# Side-chain swaps in a nanobody against a GIY-YIG domain

The target was a GIY-YIG domain-containing protein from the Bacteroidota/Chlorobiota group.

Target sequence: MFDELEKYKQKDHFFFMGEEEEIYSVCNAPRAESGVYIVYALQGGGIELVYIGSSGKVNNKGKIRHQLGGLYDEIVGLHMFAKETRKKSLGQKLKAEKIEALDVYWYVTLDSENKDIPLFVKATIMQRFYEMSGRLPRWNKEF

Starting nanobody, numbered sequentially along the chain: DVQLVESGGGLVQPGGSLRLSCAASESIFKKKAMAWYRQGPGEQRELVAVIIGKTVAFYADSVKGRFTISRDNAKNMVYLLMSNLRPEDTAVYYCNRNSMRPWGQGTQVTVSS

A model of the two together, with the target as the first chain:
């Protein structure tokens, strides 16, 4: 886990197992909030960080631009994958990689108590991951 | 109305073993994922182990090879067998599914010489 994320009060996680459920039915992320999320793959008896993502922007007039559907829609829209592969079911993608479940953590970074730009927070934890592992998470193709 | 009762914690020497138990209300138990979490002093609650269905288990790197999660669906029980315990395993241990409220009170594990 990343110590930088401990300060956020609005945070949670959920598991997605693929077989008997859809990600939209288990995702507990808020639909009107902005921040970051981290995807862990449960595979081969281990847990691997495979993706770091974000939702929400601030414009050149200082306005917060929540993406429609917030963190919820970013996650259930499968933005961790390329657009052309989003048509395949998430269960099929997981099976192809022999991933048995996902564990998705999300954090609201832009609220009444914290004014942290989601992309900045994402970049900070991406940099921490790069320093620790010498690479990006394997679903973050580039940064 | 989900209720979760953790038990089996205690004081143990480094290298020792403990078996934690979790009694869960039947409403959430079926074939869903169940997990053990732990929270050390001043730390965030972290995932320790997950069991999916009856036998498919996953572990945090820090406990892999030392801890074993299991479940008994007939008794609505989840277990965590902890062996070769280290001081850094000292924490309050919780069971849950998908980090859902309410949390149980947890069970304290203290590993100290």
């Amino acid at each position: 886990m990343f110590d930088e994320l401990e300060k956020y009060k609005q945070k949670d996680h959920f598991f997605f197992m693929g077989e008997e459920e859809e990600i939209y039915s288990v995702c507990n992320a808020p639909r009107a909030e902005s921040g970051v999320y981290i995807v862990y793959a449960l595979q081969g008896g281990g847990i691997e960080l495979v993706y770091i993502g974000s939702s929400g922007k601030v414009n050149n007039k200082g306005k917060i631009r929540h993406q429609l559907g917030g963190l919820y829609d970013e996650i259930v829209g499968l933005h961790m994958f390329a657009k052309e592969t989003r048509k395949k079911s998430l269960g099929q993608k997981l099976k192809a990689e022999k991933i048995e479940a996902l564990d998705v953590y999300w954090y609201v970074t832009l609220d009444s108590e914290n004014k942290d730009i989601p992309l900045f927070v994402k970049a900070t934890i991406m940099q921490r991951f790069y320093e620790m592992s010498g690479r990006l998470p394997r679903w973050n193709k580039e940064f | 109305d989900v209720q979760l009762v953790e038990s089996g914690g205690g004081l143990v020497q480094p290298g020792g073993s403990l078996r934690l138990s979790c009694a869960a209300s039947e409403s959430i138990f079926k074939k869903k994922a169940m997990a053990w979490y732990r929270q050390g002093p001043g730390e965030q609650r972290e995932l320790v182990a997950v069991i999916i269905g009856k036998t498919v288990a996953f572990y945090a790197d820090s406990v892999k090879g030392r801890f074993t999660i299991s479940r008994d669906n007939a008794k609505n029980m989840v277990y965590l067998l902890m062996s070769n315990l280290r001081p850094e395993d000292t924490a309050v241990y919780y069971c849950n599914r998908n980090s859902m409220r309410p949390w149980g009170q947890g069970t304290q594990v203290t590993v100290s010489s």

All structures and binding changes here were computed predictions, not measurements.

## p.Tyr59Ser

With p.Tyr59Ser, the nanobody was expected to be a weaker binder than the starting design. Tyr59, in CDR2, had only grazed the target's Gly45, Gly46 and Ile47, yet the serine version could not be placed reliably on the target. Such light contacts hardly explained the loss, although the ring may have helped support the binder's own structure. Tyr59 stayed.

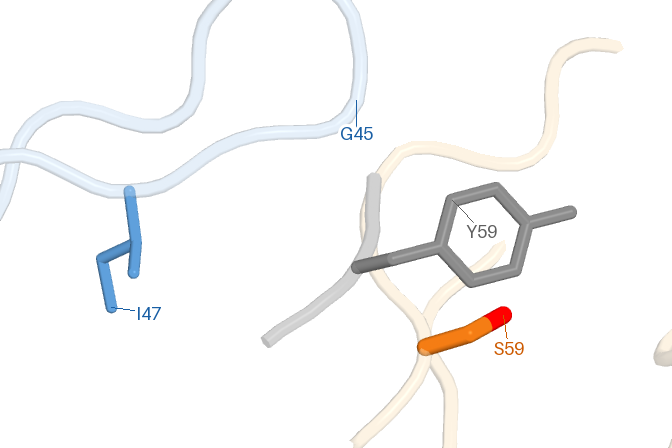
The p.Tyr59Ser swap near target Gly45 and Ile47, with the old side chain gray, the new one orange and target residues blue. In every panel, a dashed line is a polar contact in that particular model; a bond that most other predictions lack is treated as absent in the text.

## p.Lys32Phe/p.Phe58Tyr

The candidate p.Lys32Phe/p.Phe58Tyr was expected to be a much stronger binder and became the working design. In CDR2, Phe58 had rested against the target's Leu42, Gln43, Gly45 and Glu100. Tyrosine kept those contacts, reached Gly46, and formed hydrogen bonds to Glu100 and the backbone of Leu42 and Gln43. Nearby, binder Ile52 and Val56 gained contact with target Ala101 and Glu100, respectively.

In CDR1, Lys32 had brushed target Glu21, and Phe32 was similarly peripheral, skimming Met17 and Glu21. The contacts pointed to tyrosine's hydroxyl, which adds hydrogen bonding to an aromatic ring, but the swaps were not tested separately.

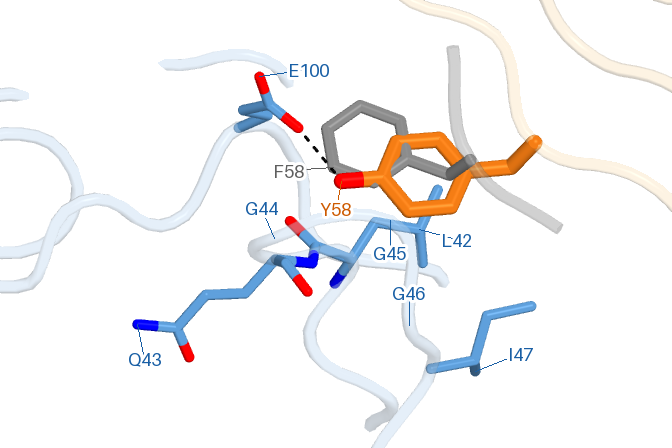
The p.Phe58Tyr swap beside target Leu42 through Ile47 and Glu100.

## p.Lys31Ile/p.Tyr58Gln

A much weaker binder than the working design was expected from p.Lys31Ile/p.Tyr58Gln, and no dependable complex emerged. Glutamine can form hydrogen bonds, but lacks the broad ring that Tyr58 had laid against the target. Isoleucine also removed a positive charge from CDR1, where Lys31 had lightly touched target Met17 and Glu20. Either change could have contributed, and neither was kept.

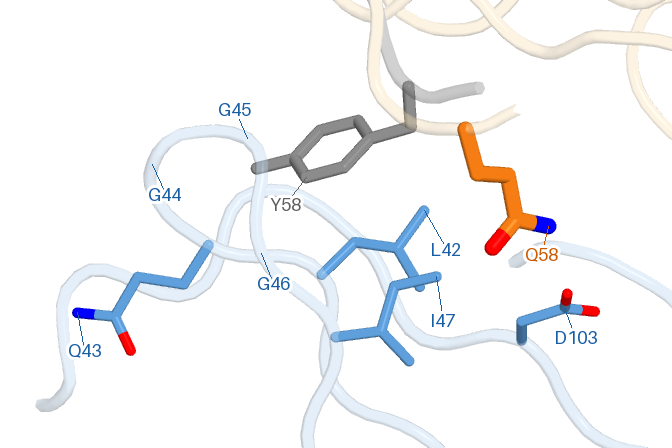
The p.Tyr58Gln swap beside target Leu42 through Ile47 and Asp103.

## p.Ser99Asn

The swap p.Ser99Asn was expected to give a weaker binder and was set aside. Ser99, in CDR3, had hydrogen-bonded to target Asp12. Asparagine preserved that bond, leaned against His13 and bonded to its backbone, while binder Tyr58 gained contact with target Ile47. However, the binder's Ala33, Ile52 and Asn98 lost contact with the target's Phe15, Ala101 and Phe14, respectively. The local gain apparently cost packing elsewhere.

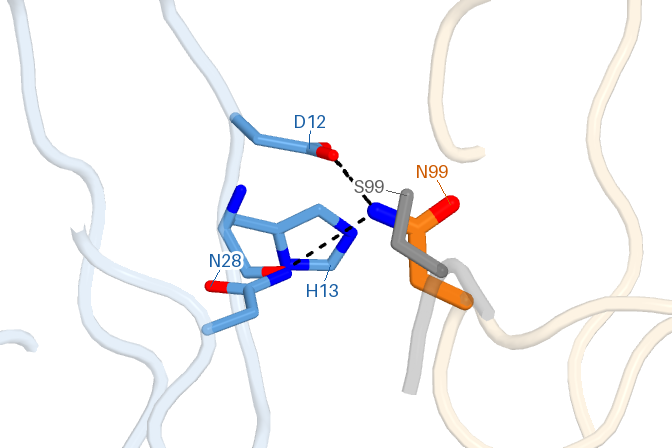
The p.Ser99Asn swap with target Asp12, His13 and Asn28.

## p.Gly53Ser/p.Tyr58Phe/p.Asn98Arg

Together, p.Gly53Ser/p.Tyr58Phe/p.Asn98Arg were expected to make a far weaker binder, whose position on the target was uncertain. Phenylalanine removed the Tyr58 hydroxyl. Arginine put a long, charged chain in CDR3, where Asn98 had fitted against target Phe14 and Phe15 and bonded to the Phe15 backbone. Serine restricted CDR2 at Gly53, which had just reached target Met17. The starting design had docked with Phe58, so the missing hydroxyl was probably not the whole explanation. All were discarded.

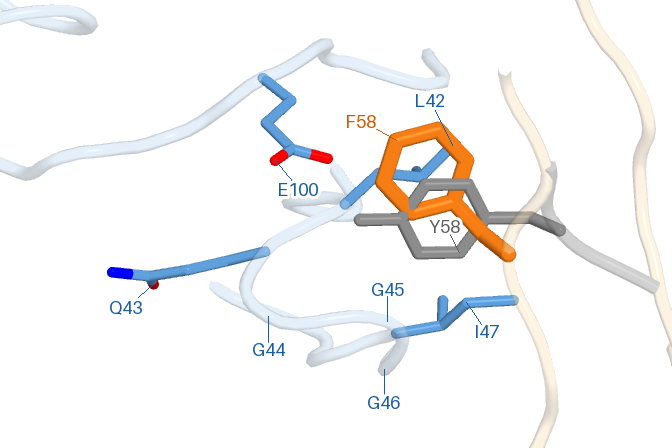
The p.Tyr58Phe swap beside target Leu42 through Ile47 and Glu100.

## p.Ile52Val/p.Tyr58Lys/p.Tyr59Arg

The CDR2 candidate p.Ile52Val/p.Tyr58Lys/p.Tyr59Arg was expected to be a far weaker binder and was dropped. No convincing binding arrangement was found. Valine shortened a side chain that had touched target Met17, Glu100 and Ala101. Flexible, positive chains replaced both Tyr58, with its extensive contacts, and Tyr59, which had grazed target Ile47. Charge seemed a poor substitute for ring packing, though the individual effects were unresolved.

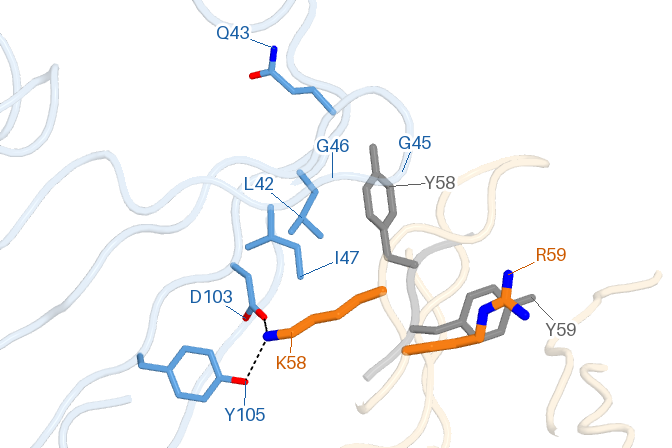
The p.Tyr58Lys/p.Tyr59Arg swaps near target Leu42, Gln43, Ile47, Asp103 and Tyr105.

## p.Val56Ser

After p.Val56Ser, the nanobody was expected to be a stronger binder, and this became the working design. Val56, in CDR2, had pressed a nonpolar side chain against target Glu100. Serine formed a hydrogen bond to it instead, plausibly a better match for a carboxylate. Elsewhere, binder Tyr58 gained contact with target Ile47, while binder Ala33 lost touch with target Met17.

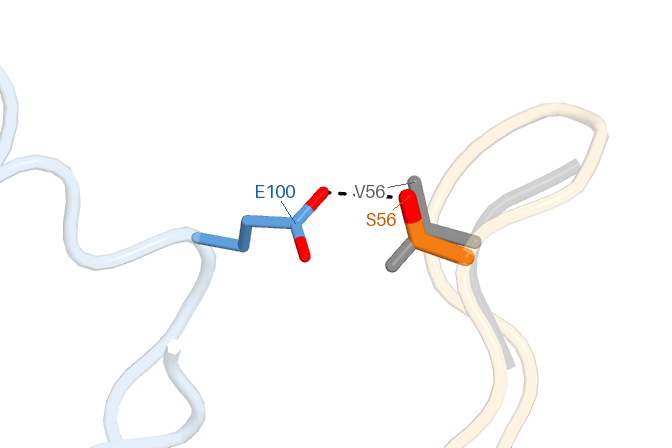
The p.Val56Ser swap beside target Glu100.

## p.Arg101Glu

The charge reversal p.Arg101Glu was expected to produce a weaker binder, so Arg101 remained. Neither side chain at this CDR3 position touched the target consistently, although framework Gln44 lost its hydrogen bond to the backbone of target Glu6. Longer-range repulsion from the target's acidic residues was possible, but direct contacts did not explain the result.

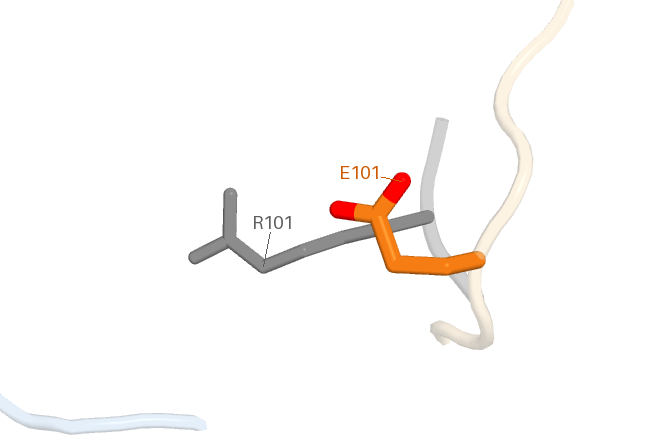
The p.Arg101Glu swap, with no target residue close enough to be drawn.

## p.Phe32Lys/p.Ser99Asn

Combining p.Phe32Lys/p.Ser99Asn gave what was expected to be a weaker binder, and the working design was unchanged. Lys32, like phenylalanine, only skimmed target Met17. Asn99 again kept the bond to target Asp12 and added packing and a backbone hydrogen bond at His13.

Binder Ala33 traded target Phe15 for Met17, Ile52 traded target Ala101 for Glu100, and Gln44 lost its bond to target Glu6. The losses at Phe15 and Ala101 echoed those seen with Asn99 alone, suggesting a similar disturbance.

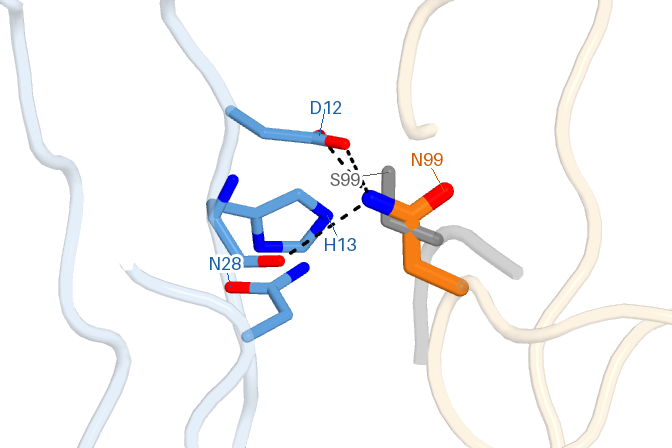
The p.Ser99Asn part of the pair, with target Asp12, His13 and Asn28.

## p.Val50Ile

A weaker binder was expected from p.Val50Ile, which was not retained. Both side chains at this CDR2 position sat against target Phe15, and binder Ala35 now reached that ring too. But binder Ile52 lost contact with target Leu42 and Ala101. The extra methylene group may have crowded a site that valine already filled.

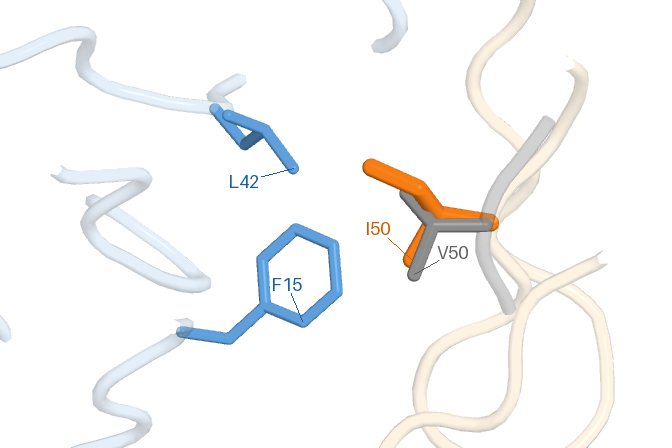
The p.Val50Ile swap with target Phe15 and Leu42.

## p.Ser56His

Carrying p.Ser56His, the candidate was expected to be a weaker binder, so serine stayed. Histidine preserved the hydrogen bond to target Glu100 and added packing against it, while binder Gln44 lost its bond to target Glu6. Since both valine and histidine fared worse than serine, this position appeared to prefer a side chain that was small as well as polar.

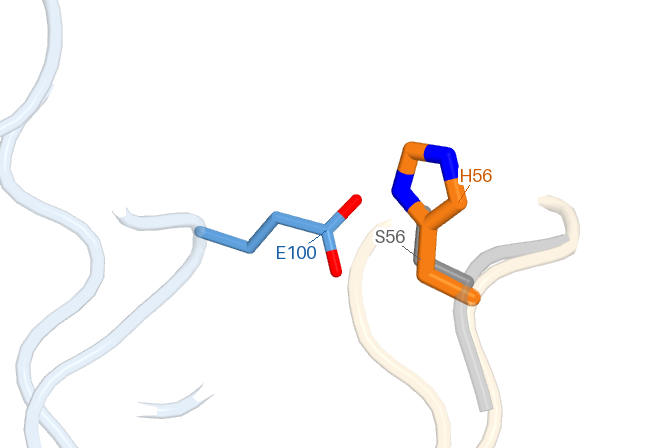
The p.Ser56His swap beside target Glu100.

## p.Val50Phe/p.Ile52Pro/p.Tyr58Phe

With p.Val50Phe/p.Ile52Pro/p.Tyr58Phe, the nanobody was expected to be a much weaker binder and had no trustworthy placement. Phe50 introduced bulk where valine had met target Phe15. Proline constrained the backbone where Ile52 had contacted target Met17, Leu42 and Ala101, and Phe58 lacked tyrosine's hydrogen-bonding group. Each was a plausible liability, and none was carried forward.

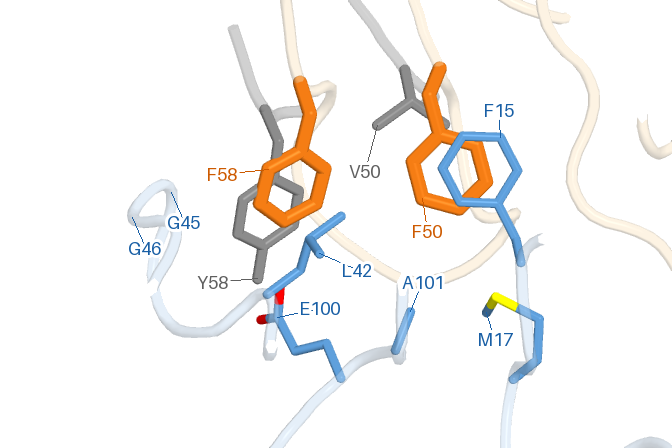
The p.Val50Phe/p.Tyr58Phe swaps amid target Phe15, Met17, Leu42, Gly45, Gly46, Glu100 and Ala101.

## p.Ile52Leu/p.Ser56Arg/p.Tyr58Asn

The candidate p.Ile52Leu/p.Ser56Arg/p.Tyr58Asn was expected to be a far weaker binder and was rejected. Its docking was too uncertain to assign contacts. Leucine moved the branch point of Ile52, arginine replaced the compact serine bonded to target Glu100, and asparagine removed the Tyr58 ring. Together they probably disrupted the fit of CDR2 around target Leu42 and Glu100.

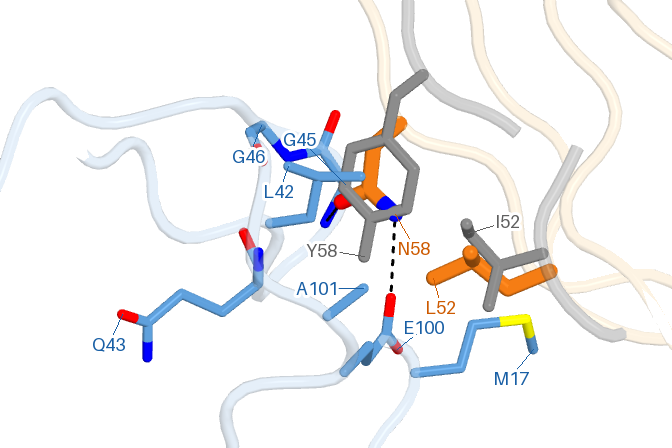
The p.Ile52Leu/p.Tyr58Asn swaps near target Met17, Leu42, Gln43, Glu100 and Ala101.

## p.Phe32Lys/p.Ala33Leu/p.Ser99Asn

From p.Phe32Lys/p.Ala33Leu/p.Ser99Asn came a candidate expected to be a stronger binder, and it became the working design. In CDR1, Ala33 had touched target Phe15, whereas leucine spanned Phe15 and Met17. Phe32 had only grazed Met17, but Lys32 now lay against target Met17 and Glu20, formed a salt bridge with Glu19, and used its backbone to bond to Glu20. Asn99 kept the bond to target Asp12 and added one to the His13 backbone.

Binder Ile52 exchanged target Met17 for Glu100, and Gln44 gave up its earlier hydrogen bonds to settle against target Lys11 and bond to its backbone.

Without Leu33, the same Lys32/Asn99 pair had been predicted to weaken binding, so leucine made the difference in this background. It probably filled a hydrophobic gap and positioned Lys32 against the acidic loop.

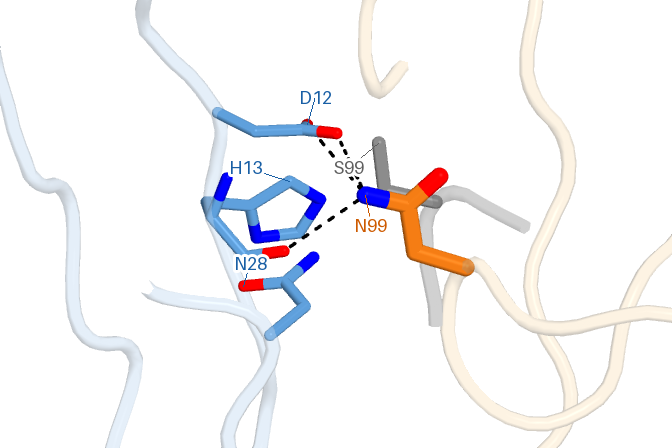
The p.Ser99Asn part of the triple swap, with target Asp12, His13 and Asn28.

## p.Ser56Arg/p.Asn98Ile

The pair p.Ser56Arg/p.Asn98Ile was expected to yield a much weaker binder and was not adopted. Arg56 replaced serine's hydrogen bond to target Glu100 with a salt bridge. Ile98 touched target Phe15 and Met17 but lost asparagine's bond to the Phe15 backbone.

The nanobody shifted, bringing its Leu47, Val50 and Tyr59 into contact with target Ile47, Leu42 and Gly45, respectively. Binder Lys32 lost its packing against target Met17 and Glu20, and framework Tyr37 lost its hydrogen bond to target His13. The new contacts apparently could not offset these losses, though neither swap could be singled out.

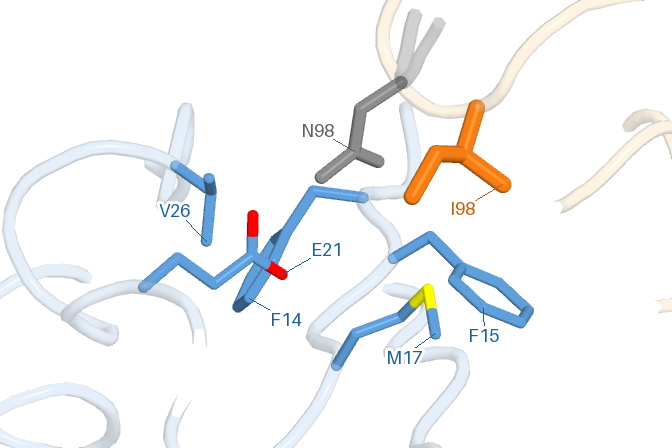
The p.Asn98Ile swap amid target Phe14, Phe15, Met17, Glu21 and Val26.

## The final design and the target's preferences

The best design overall carried p.Ala33Leu/p.Val56Ser/p.Phe58Tyr/p.Ser99Asn, with position 32 back to lysine. It had a confidently modelled interface and was expected to be a much stronger binder than the start.

Final sequence: DVQLVESGGGLVQPGGSLRLSCAASESIFKKKLMAWYRQGPGEQRELVAVIIGKTSAYYADSVKGRFTISRDNAKNMVYLLMSNLRPEDTAVYYCNRNNMRPWGQGTQVTVSS

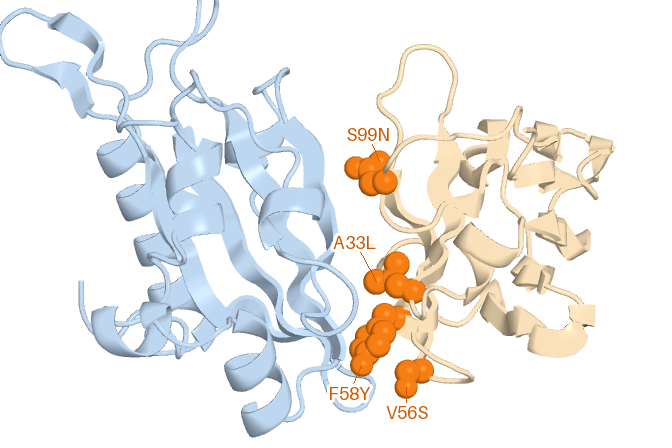
The final complex, with the target pale blue, the binder pale orange and side chains that differ from the start as orange spheres.

The predictions favored closely fitted hydrophobic side chains around target Phe15 and Met17, supplied by binder Leu33, Leu47 and Val50. Along the same target strand, polar partners came from binder Gln44 at Lys11, Asn99 at Asp12 and His13, Tyr37 at His13, and Asn98 at the Phe15 backbone. Asn99 appeared in an improved candidate only alongside Lys32 and Leu33.

At the target's Leu42 to Ile47 turn and neighboring Glu100, the predictions favored a hydrogen-bonding aromatic ring at binder position 58 and a small hydroxyl side chain at 56, supported by Ile52. Binder Lys31, Lys32 and Arg97 supplied positive charges for target Glu19 and Glu21.

The predictions disfavored extra bulk at binder positions 50 and 56, serine at 59 and glutamate at 101. Every candidate that replaced Tyr58 or Asn98 was expected to be a far weaker binder, although each carried other swaps. A new hydrogen bond or salt bridge was best judged by whether the surrounding interface held together.